# Binding along the edge of a β-sheet

How does a small protein hold a surface that offers backbone hydrogen bonds, nonpolar side chains and a cluster of negative charges side by side? That is the problem posed by this site on a bacterial fatty acid kinase subunit A-like middle domain-containing protein. Every structure and binding outcome here is computed rather than measured.

Target sequence: MGVNSIDAEDDQFAYRYDTQLLIDRRDKDLDEDEISDYITENFEGNSLIAAGDEDLVKIHFHTNEPWKVLEYCNTVGEIYDIVVEDMIRQSNGLQG

Starting minibinder, 63 residues: KRIKVIIEFPDNGGEREKVTVESEDESKEELVEELKEKLSQVEGVDEEFIKYLLKLLMDFLDF

Here is the predicted structure of the unmutated complex.
């Protein structure tokens, strides 16, 4: 006998995945303003942090579609140190 | 070397707020303090959300 629903506070995670990554420059200088604007304009999410310079940018973003963000970032530069965490599972004591 | 940090979030009214800080000396602590000061000047944002963003930033910048 279990409860199928997560408590009401889990709905506060409107954007389920905590997505973080590094982007190394390939050919063109990185532009944090361009990257951040593209992400926020094209992908649903919250809590964007973009930090770096023309050679290296670190991204943090809460989103329901992390694969889309990663795909875009991969068109921008070489992505690595990729971490995607499921905040809803973590809030329930699971690995996420 | 100059480092730029951009934080973007919706305020209580749903408008997108964008805060940018640049630092030449690369002191992460000074960068965070400047960002904290700018974030505190943004109206219509919960103080608790600002604290959350700052904690995220400190962890994110490896402090």
């Amino acid at each position: 006998m279990g409860v199928n629903s997560i408590d009401a506070e889990d709905d506060q995670f409107a954007y389920r995945y905590d997505t973080q990554l590094l982007i190394d420059r390939r050919d063109k200088d990185l532009d944090e303003d361009e990257i951040s604007d593209y992400i926020t304009e094209n992908f649903e999410g919250n809590s964007l942090i973009a930090a770096g310079d023309e050679d290296l940018v670190k991204i943090h973003f809460h989103t329901n579609e992390p694969w889309k963000v990663l795909e875009y970032c991969n068109t921008v530069g070489e992505i690595y140190d990729i971490v995607v965490e499921d905040m809803i599972r973590q809030s329930n004591g699971l690995q996420g | 070397k100059r480092i730029k940090v951009i934080i973007e979030f919706p305020d209580n009214g749903g408008e997108r707020e964008k805060v940018t800080v640049e630092s030449e000396d690369e002191s992460k602590e000074e960068l965070v303090e400047e960002l904290k000061e700018k974030l505190s000047q943004v109206e219509g944002v919960d103080e608790e959300f600002i604290k959350y963003l700052l904690k995220l930033l400190m962890d994110f910048l490896d402090f």

The binder's first strand pairs with the backbone of target Leu48, Ala50 and Gly52. Several of its side chains face an acidic target helix, while the binder's second helix lies against the target's sheet. Each trial alters the best design so far, called the parent, and every change is in the binder.

## Pro10Gln + Leu56His

Pro10, in the first strand, rests against target Asn46, and Leu56, in the second helix, against target Ile49 and His60. Do glutamine and histidine leave the target bound more firmly?

Yes, more firmly in the prediction, and both changes are carried forward. Gln10 makes a backbone hydrogen bond to target Asn46, and His56 meets target His60 and His62. Binder Phe49 and Tyr52 also pick up target Asp11. Proline has no backbone NH, so replacing it may improve hydrogen bonding, though this trial cannot separate the changes.

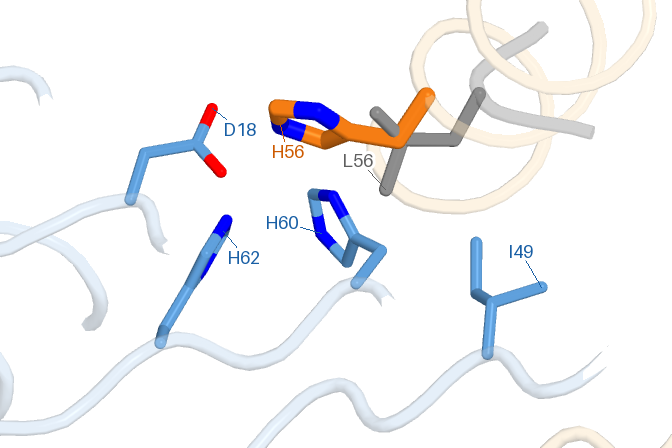
Leu56His near target Asp18, Ile49, His60 and His62, with the old side chain gray, the new one orange and target residues blue. In every panel, a dashed line is a polar contact in that particular model; only those that persist from model to model count as bonds in the text.

## Lys4Arg + Val5Ala

In the first strand, Lys4 touches target Glu32 and forms a salt bridge with Asp33, while Val5 touches target Ala51. Is a variant with arginine and alanine at least as good as the parent?

Yes, it is predicted to match it, and a tie leaves the parent in place. Arg4 bridges to target Glu32 instead, and Ala5 still reaches target Ala51. The new side chains apparently do much the same jobs.

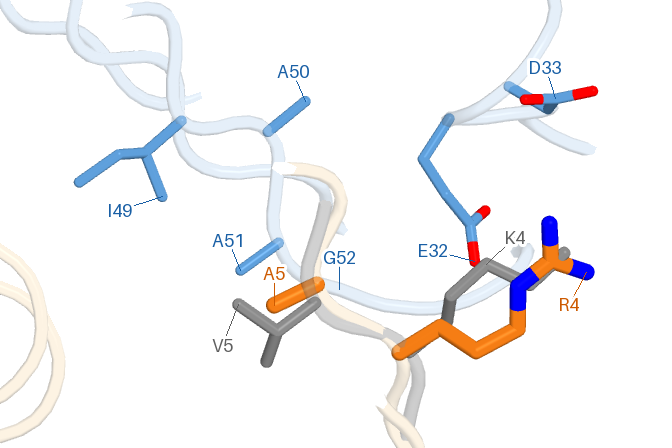
Lys4Arg + Val5Ala with target Glu32, Asp33 and Ala51.

## Lys4Ile + Tyr52Val

Isoleucine removes the charge that Lys4 offers target Asp33. Valine replaces helical Tyr52, which hydrogen-bonds to target Asp11 and His62. Is binding gained or reduced?

Neither; predicted binding is about the same. Ile4 keeps the contact with target Glu32 and the backbone bond to Gly52, while Val52 has no lasting partner. Both the salt bridge and the tyrosine's bonds seem dispensable here.

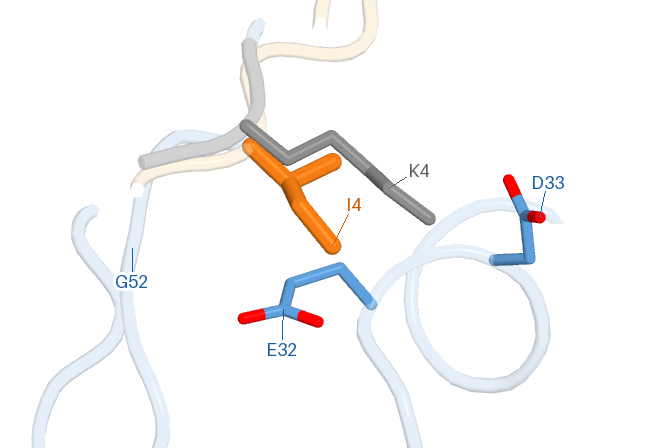
Lys4Ile with target Glu32, Asp33 and Gly52.

## Arg2Ala + Asp11Glu

Binder Arg2, in a loop, grazes target Gly52 and Asp53, and binder Asp11, in the first strand, touches target Ser5. Do alanine and glutamate give a firmer hold?

No, the computed hold is about as firm. Ala2 grazes the same residues, and Glu11 leaves target Ser5. These peripheral contacts probably contribute little.

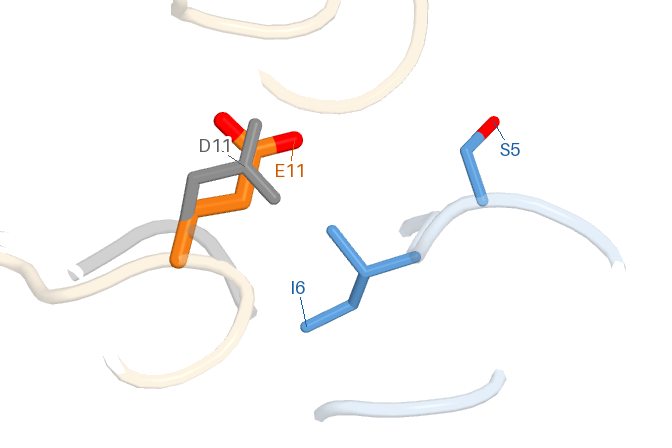
Asp11Glu with target Ser5 and Ile6.

## Lys4Arg + His56Leu

Arginine again replaces the lysine paired with target Asp33, while His56, lying against target His60 and His62, returns to leucine. Does this variant clear the bar set by the parent?

Yes, it draws level in the prediction. Arg4 keeps the salt bridge, and Leu56 settles against target Ile49 and His60. Since histidine can go without evident cost, Gln10 is the likelier source of the first trial's gain.

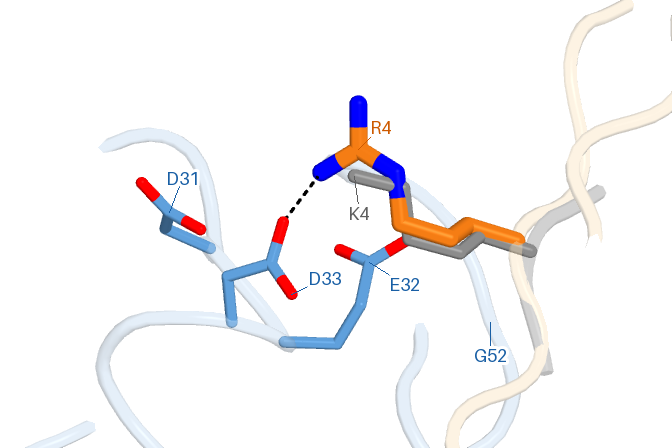
Lys4Arg with target Asp31, Glu32, Asp33 and Gly52.

## Phe49His + Phe60Leu

In the second helix, Phe49 touches target Ile6, Asp7 and Asp11, while Phe60 spreads across target Ile49, Ala51, Lys58, Ile59 and His60. Does binding rise or fall with histidine and leucine?

Neither, as modelled. His49 hydrogen-bonds to target Ser47, and Leu60 retains only target Lys58. A smaller nonpolar residue may suffice at position 60, although the contacts do not explain why so much packing can be spared.

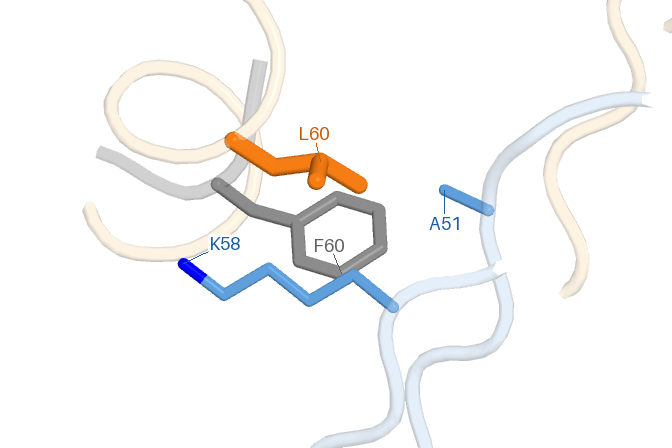
Phe60Leu with target Ala51 and Lys58, the old binder laid onto the new pose.

## Lys1Asn + Ile7Val

Terminal Lys1 forms a salt bridge with target Asp53, and Ile7, in the pairing strand, leans on target Ile49. Is the target held more tightly with asparagine and valine?

No, about as tightly, by prediction. The salt bridge disappears, and Val7 only brushes target Leu48 and Ile49. Valine remains nonpolar and β-branched, which probably keeps the strand in shape.

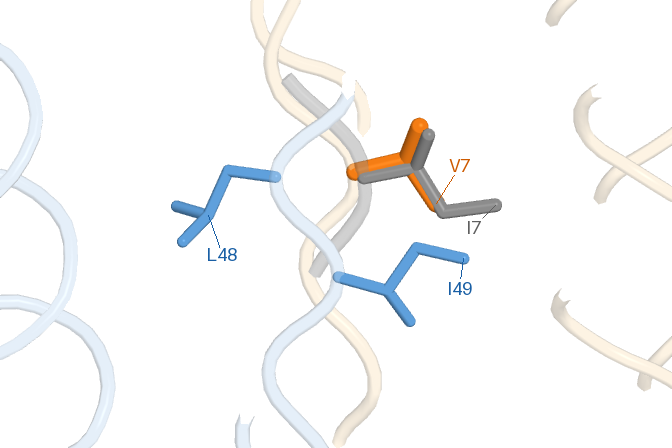
Ile7Val with target Leu48 and Ile49.

## Phe49Val + Phe60Lys

Valine replaces the ring beside target Ile6, Asp7 and Asp11, and lysine replaces the ring covering the sheet around target Ile49 and Ala51. Does the variant at least equal the parent?

No, it is predicted to fall short. Val49 makes no stable contact, Lys60 hydrogen-bonds to target Gln20, and binder Ile7 loses target Ile49. Since histidine and leucine are tolerated at these positions, the likely problem is a positive charge on a largely nonpolar patch beside target Lys58, though valine may contribute.

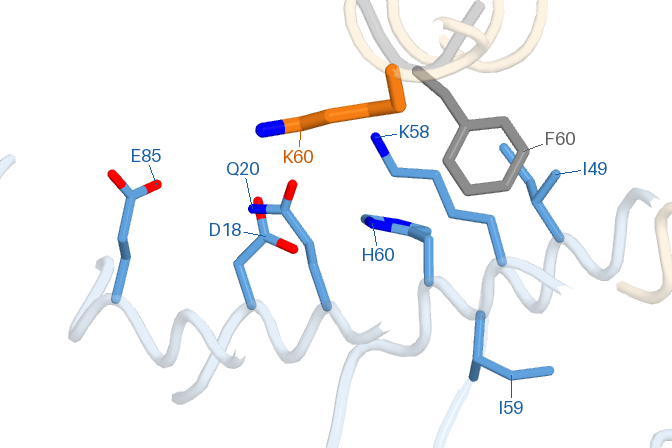
Phe60Lys with target Gln20, Ile49, Lys58, Ile59 and His60.

## Arg16Gln + Phe63Tyr

Arg16, in the second strand, skims target Thr40 and Glu41, and terminal Phe63 skims target Lys58. Is binding gained or lost with glutamine and tyrosine?

Neither; computed binding holds roughly steady. Gln16 stays lightly against target Thr40, and Tyr63 finds no regular partner. With such faint contacts in the parent, there is presumably little to lose.

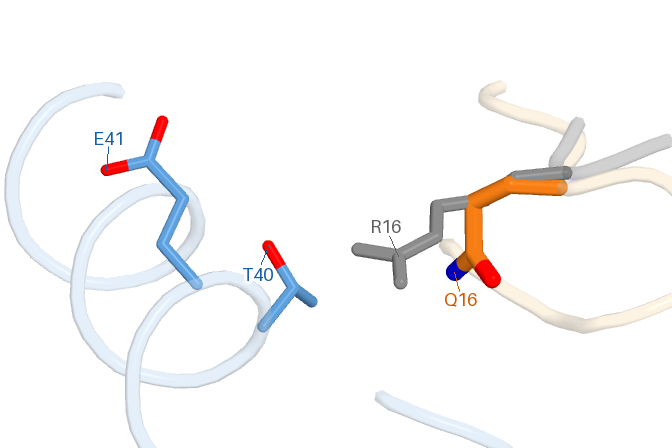
Arg16Gln with target Thr40 and Glu41.

## Asp11Met + Gly13Glu

Binder Asp11 touches target Ser5, while Gly13, in the following loop, has no consistent contact. Do methionine and glutamate tighten the grip?

No, the predicted grip is much the same. Neither new side chain engages the target, which may explain the tolerance. Elsewhere, binder Phe60 gains target Leu22 and Gly52, while binder Lys18 loses its bridge to target Asp33.

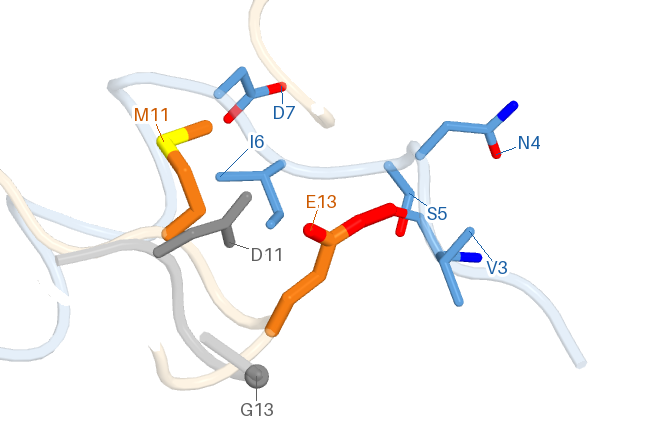
Asp11Met + Gly13Glu with target Val3 through Asp7.

## Ile3Leu + Phe49Gln

Ile3, in the first strand, just reaches target Gly52, and Phe49 lies against target Ile6, Asp7 and Asp11. With leucine and glutamine, does the design keep up with the parent?

Yes, it is expected to bind about as well. Leu3 sits more fully against target Gly52, while Gln49 lets go of the target. The ring's contacts look optional, unless leucine compensates for them.

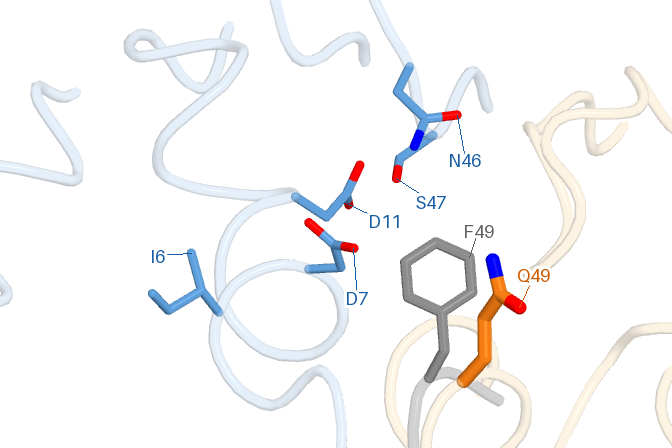
Phe49Gln with target Ile6, Asp7, Asp11, Asn46 and Ser47.

## Phe9Leu + Tyr52Phe

Phe9, a strand residue brushing target Asn46 and Ser47, becomes leucine. Tyr52 loses the hydroxyl that bonds to target Asp11 and His62. Is binding strengthened or weakened?

Neither, in the prediction. Both new residues lack steady contacts, while binder Phe63 settles onto target Leu22, Ala51 and Leu56. As with valine at position 52, the tyrosine's hydrogen bonds appear unnecessary, perhaps because water can replace them.

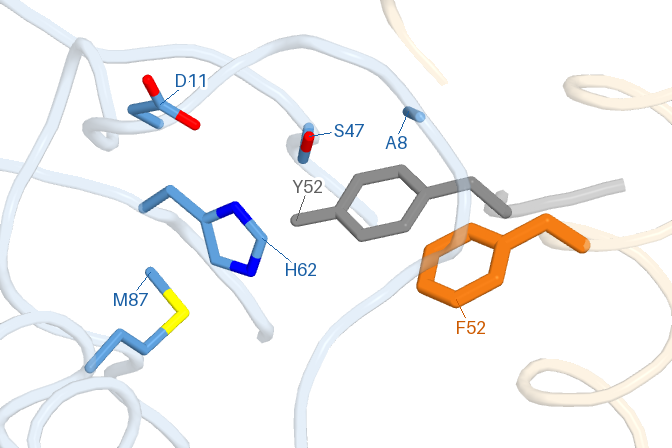
Tyr52Phe with target Ala8, Asp11 and His62.

## Lys1Glu + Leu61Phe

Glutamate reverses the charge that Lys1 presents to target Asp53, and phenylalanine enlarges helical Leu61, which grazes target Ala51. Is the target now bound more firmly?

No, about as firmly, as computed. Neither replacement keeps a target contact. A mobile chain end can probably move a repelled charge away at little cost.

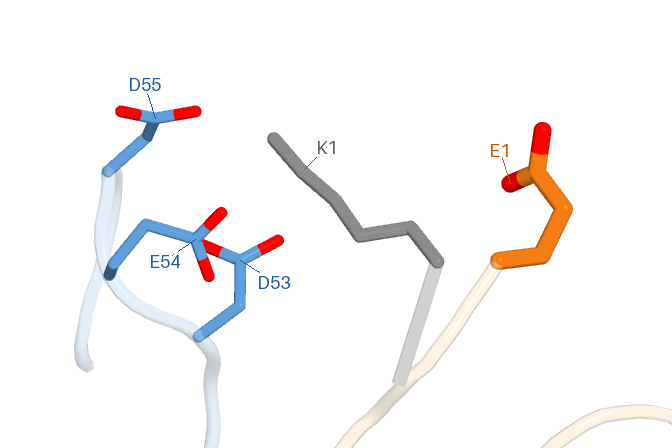
Lys1Glu with target Asp53, Glu54 and Asp55.

## Phe9Trp + Phe49Tyr

Larger aromatics replace Phe9, lightly against target Asn46 and Ser47, and Phe49, against target Ile6, Asp7 and Asp11. Does this variant meet the parent's standard?

Yes, it is a predicted match. Trp9 remains marginal, and Tyr49 hydrogen-bonds to target Asn46 and Ser47 instead. Position 49 seems able to trade packing for polar contacts without much consequence.

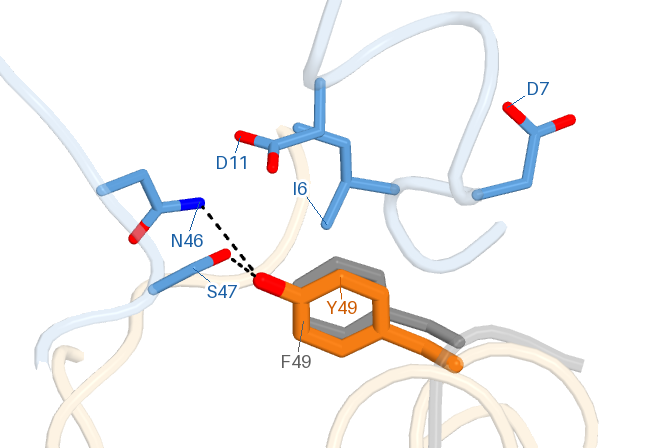
Phe49Tyr with target Ile6, Asp7, Asp11, Asn46 and Ser47.

## Ile50Val + Met58Arg

Ile50 and Met58 belong to the second helix but have no persistent target contact. Is binding gained or reduced by shortening one to valine and making the other arginine?

Neither; modelled binding is essentially unchanged. Val50 and Arg58 also stay out of the interface, the likely reason they matter so little.

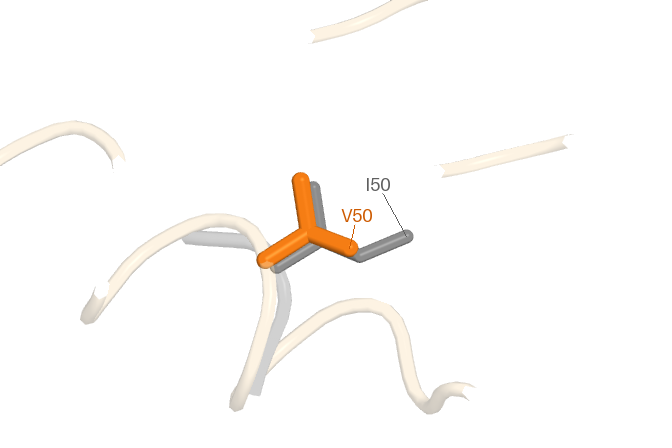
Ile50Val, with no target residue near enough to draw.

## Glu8Gln + Lys18Ser

Glu8, in the pairing strand, touches target Thr40 and Leu48 and lies near target Asp37. Lys18, in the second strand, forms salt bridges with target Asp33 and Asp37. Do neutral glutamine and serine hold the target more firmly?

Yes, the predicted hold is firmer, and both changes join the parent. Gln8 keeps its backbone pairing, hydrogen-bonds to target Asp37 and Thr40, and reaches Ser36. Ser18 makes no lasting contact. The amide probably turns repulsion between two carboxylates into attraction, outweighing the lost bridges, although neither change is tested alone.

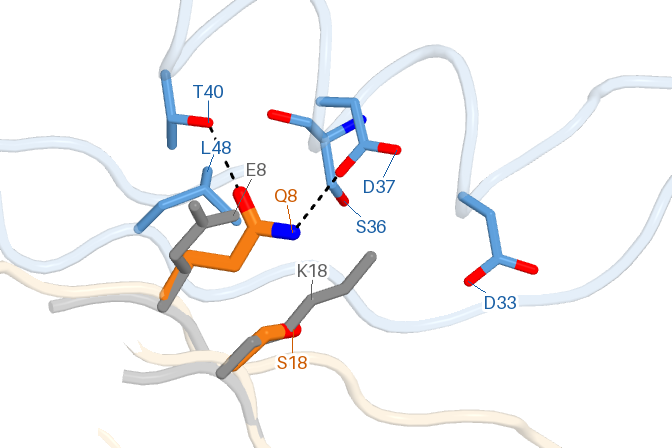
Glu8Gln + Lys18Ser with target Asp33, Ser36, Asp37, Thr40 and Leu48.

## Lys4Met + Ile6Leu

Lys4 bridges to target Asp33, and binder Ile6, on the same face of the strand, fits against target Glu32, Asp33 and Ser36. Are methionine and leucine at least as good?

No, predicted binding falls short. Both backbone bonds survive, but Met4 loses the bridge and Leu6 packs against target Ser36 alone. The earlier tolerance of Lys4Ile points toward the loss of isoleucine's shape at position 6. However, the charge at position 4 may matter more now that binder Lys18 is gone.

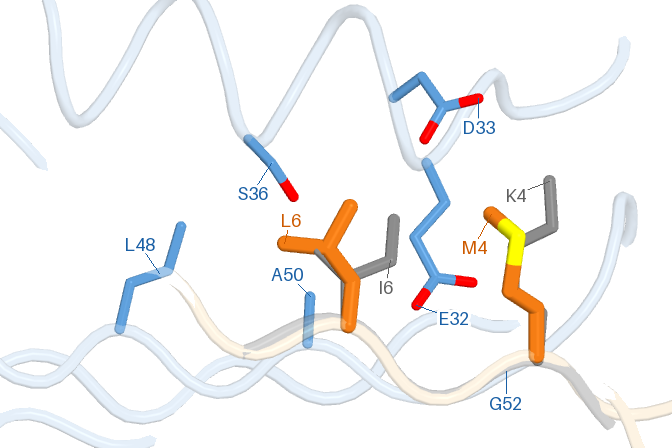
Lys4Met + Ile6Leu with target Glu32, Asp33, Ser36, Ala50 and Gly52.

## Ile7Asn + Phe63Leu

Ile7 rests on target Ile49, and in this parent Phe63 touches target Ala51 and Lys58. Does binding rise or fall with asparagine and leucine?

It is predicted to fall sharply, and the parent stays. The variant cannot be placed reliably on the target, so there are no contacts to interpret. Since valine is tolerated at position 7, one plausible cause is that polar asparagine, a poor strand former, disrupts the pairing strand. A role for Leu63 cannot be excluded.

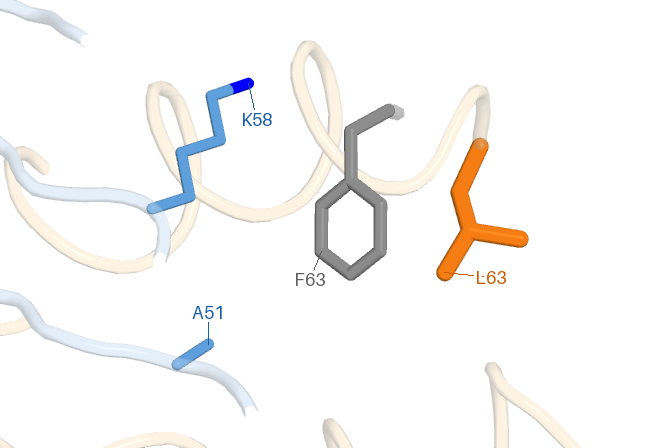
Phe63Leu with target Ala51 and Lys58, the variant laid onto the parent's pose.

## His56Leu + Phe63Asn

His56 lies against target His60 and His62, and Phe63 against target Ala51 and Lys58. Do leucine and asparagine leave the target more firmly bound?

Yes, more firmly by prediction, and both are kept. Leu56 touches target His62, Asn63 only brushes target Lys58, and binder Lys1 gains a bridge to target Asp55. These contacts do not readily explain the gain. His56Leu was part of an earlier tie, hinting that the polar terminus helps, but that comparison involved a different parent.

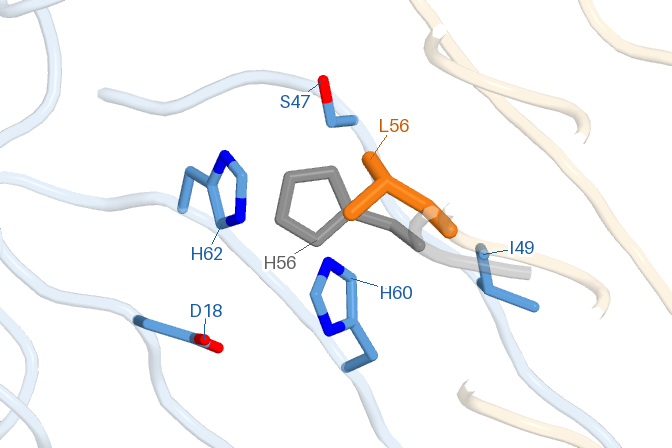
His56Leu with target Ser47, Ile49, His60 and His62.

## What this target wants from a binder

That last variant is the best overall, with predicted binding far better than at the start. It carries Glu8Gln + Pro10Gln + Lys18Ser + Phe63Asn, with position 56 back at leucine.

Final sequence: KRIKVIIQFQDNGGERESVTVESEDESKEELVEELKEKLSQVEGVDEEFIKYLLKLLMDFLDN

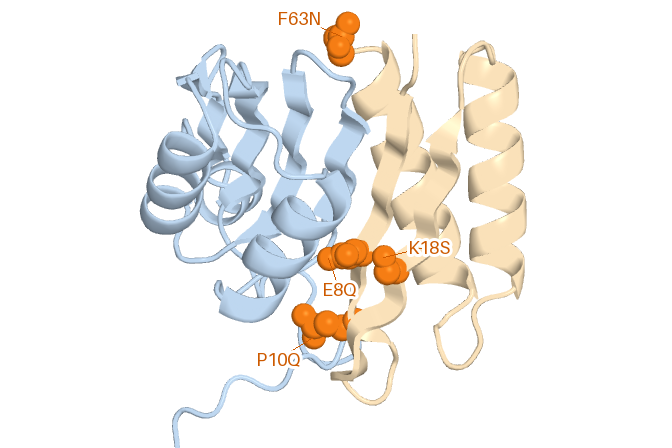
The whole final complex, with the target pale blue, the binder pale orange and side chains that differ from the start as orange spheres.

The predictions favor a strand whose positions 4, 6 and 8 pair with the backbone of target Gly52, Ala50 and Leu48. Facing the acidic helix, they favor Ile6 and a neutral hydrogen-bonding Gln8, with lysine a suitable choice at position 4. Position 7 suits a β-branched nonpolar residue beside target Ile49. Glutamine appears preferable to proline at position 10, where it ends up bonding to target Tyr15, Gly45 and Asn46. From the second strand, Arg16 bridges to target Asp37 and Glu41 in the final model.

Over the sheet, the predictions favor a nonpolar helix face of Leu53, Leu56, Leu57 and Phe60, followed by a small polar terminus. Binder positions 1, 9, 11, 49 and 52 accept varied side chains in the combinations tried.

They argue against an acid beside target Asp37, lysine at binder position 60, asparagine at position 7, and Lys4Met + Ile6Leu together. Because every trial pairs two changes, each single-residue preference remains an inference.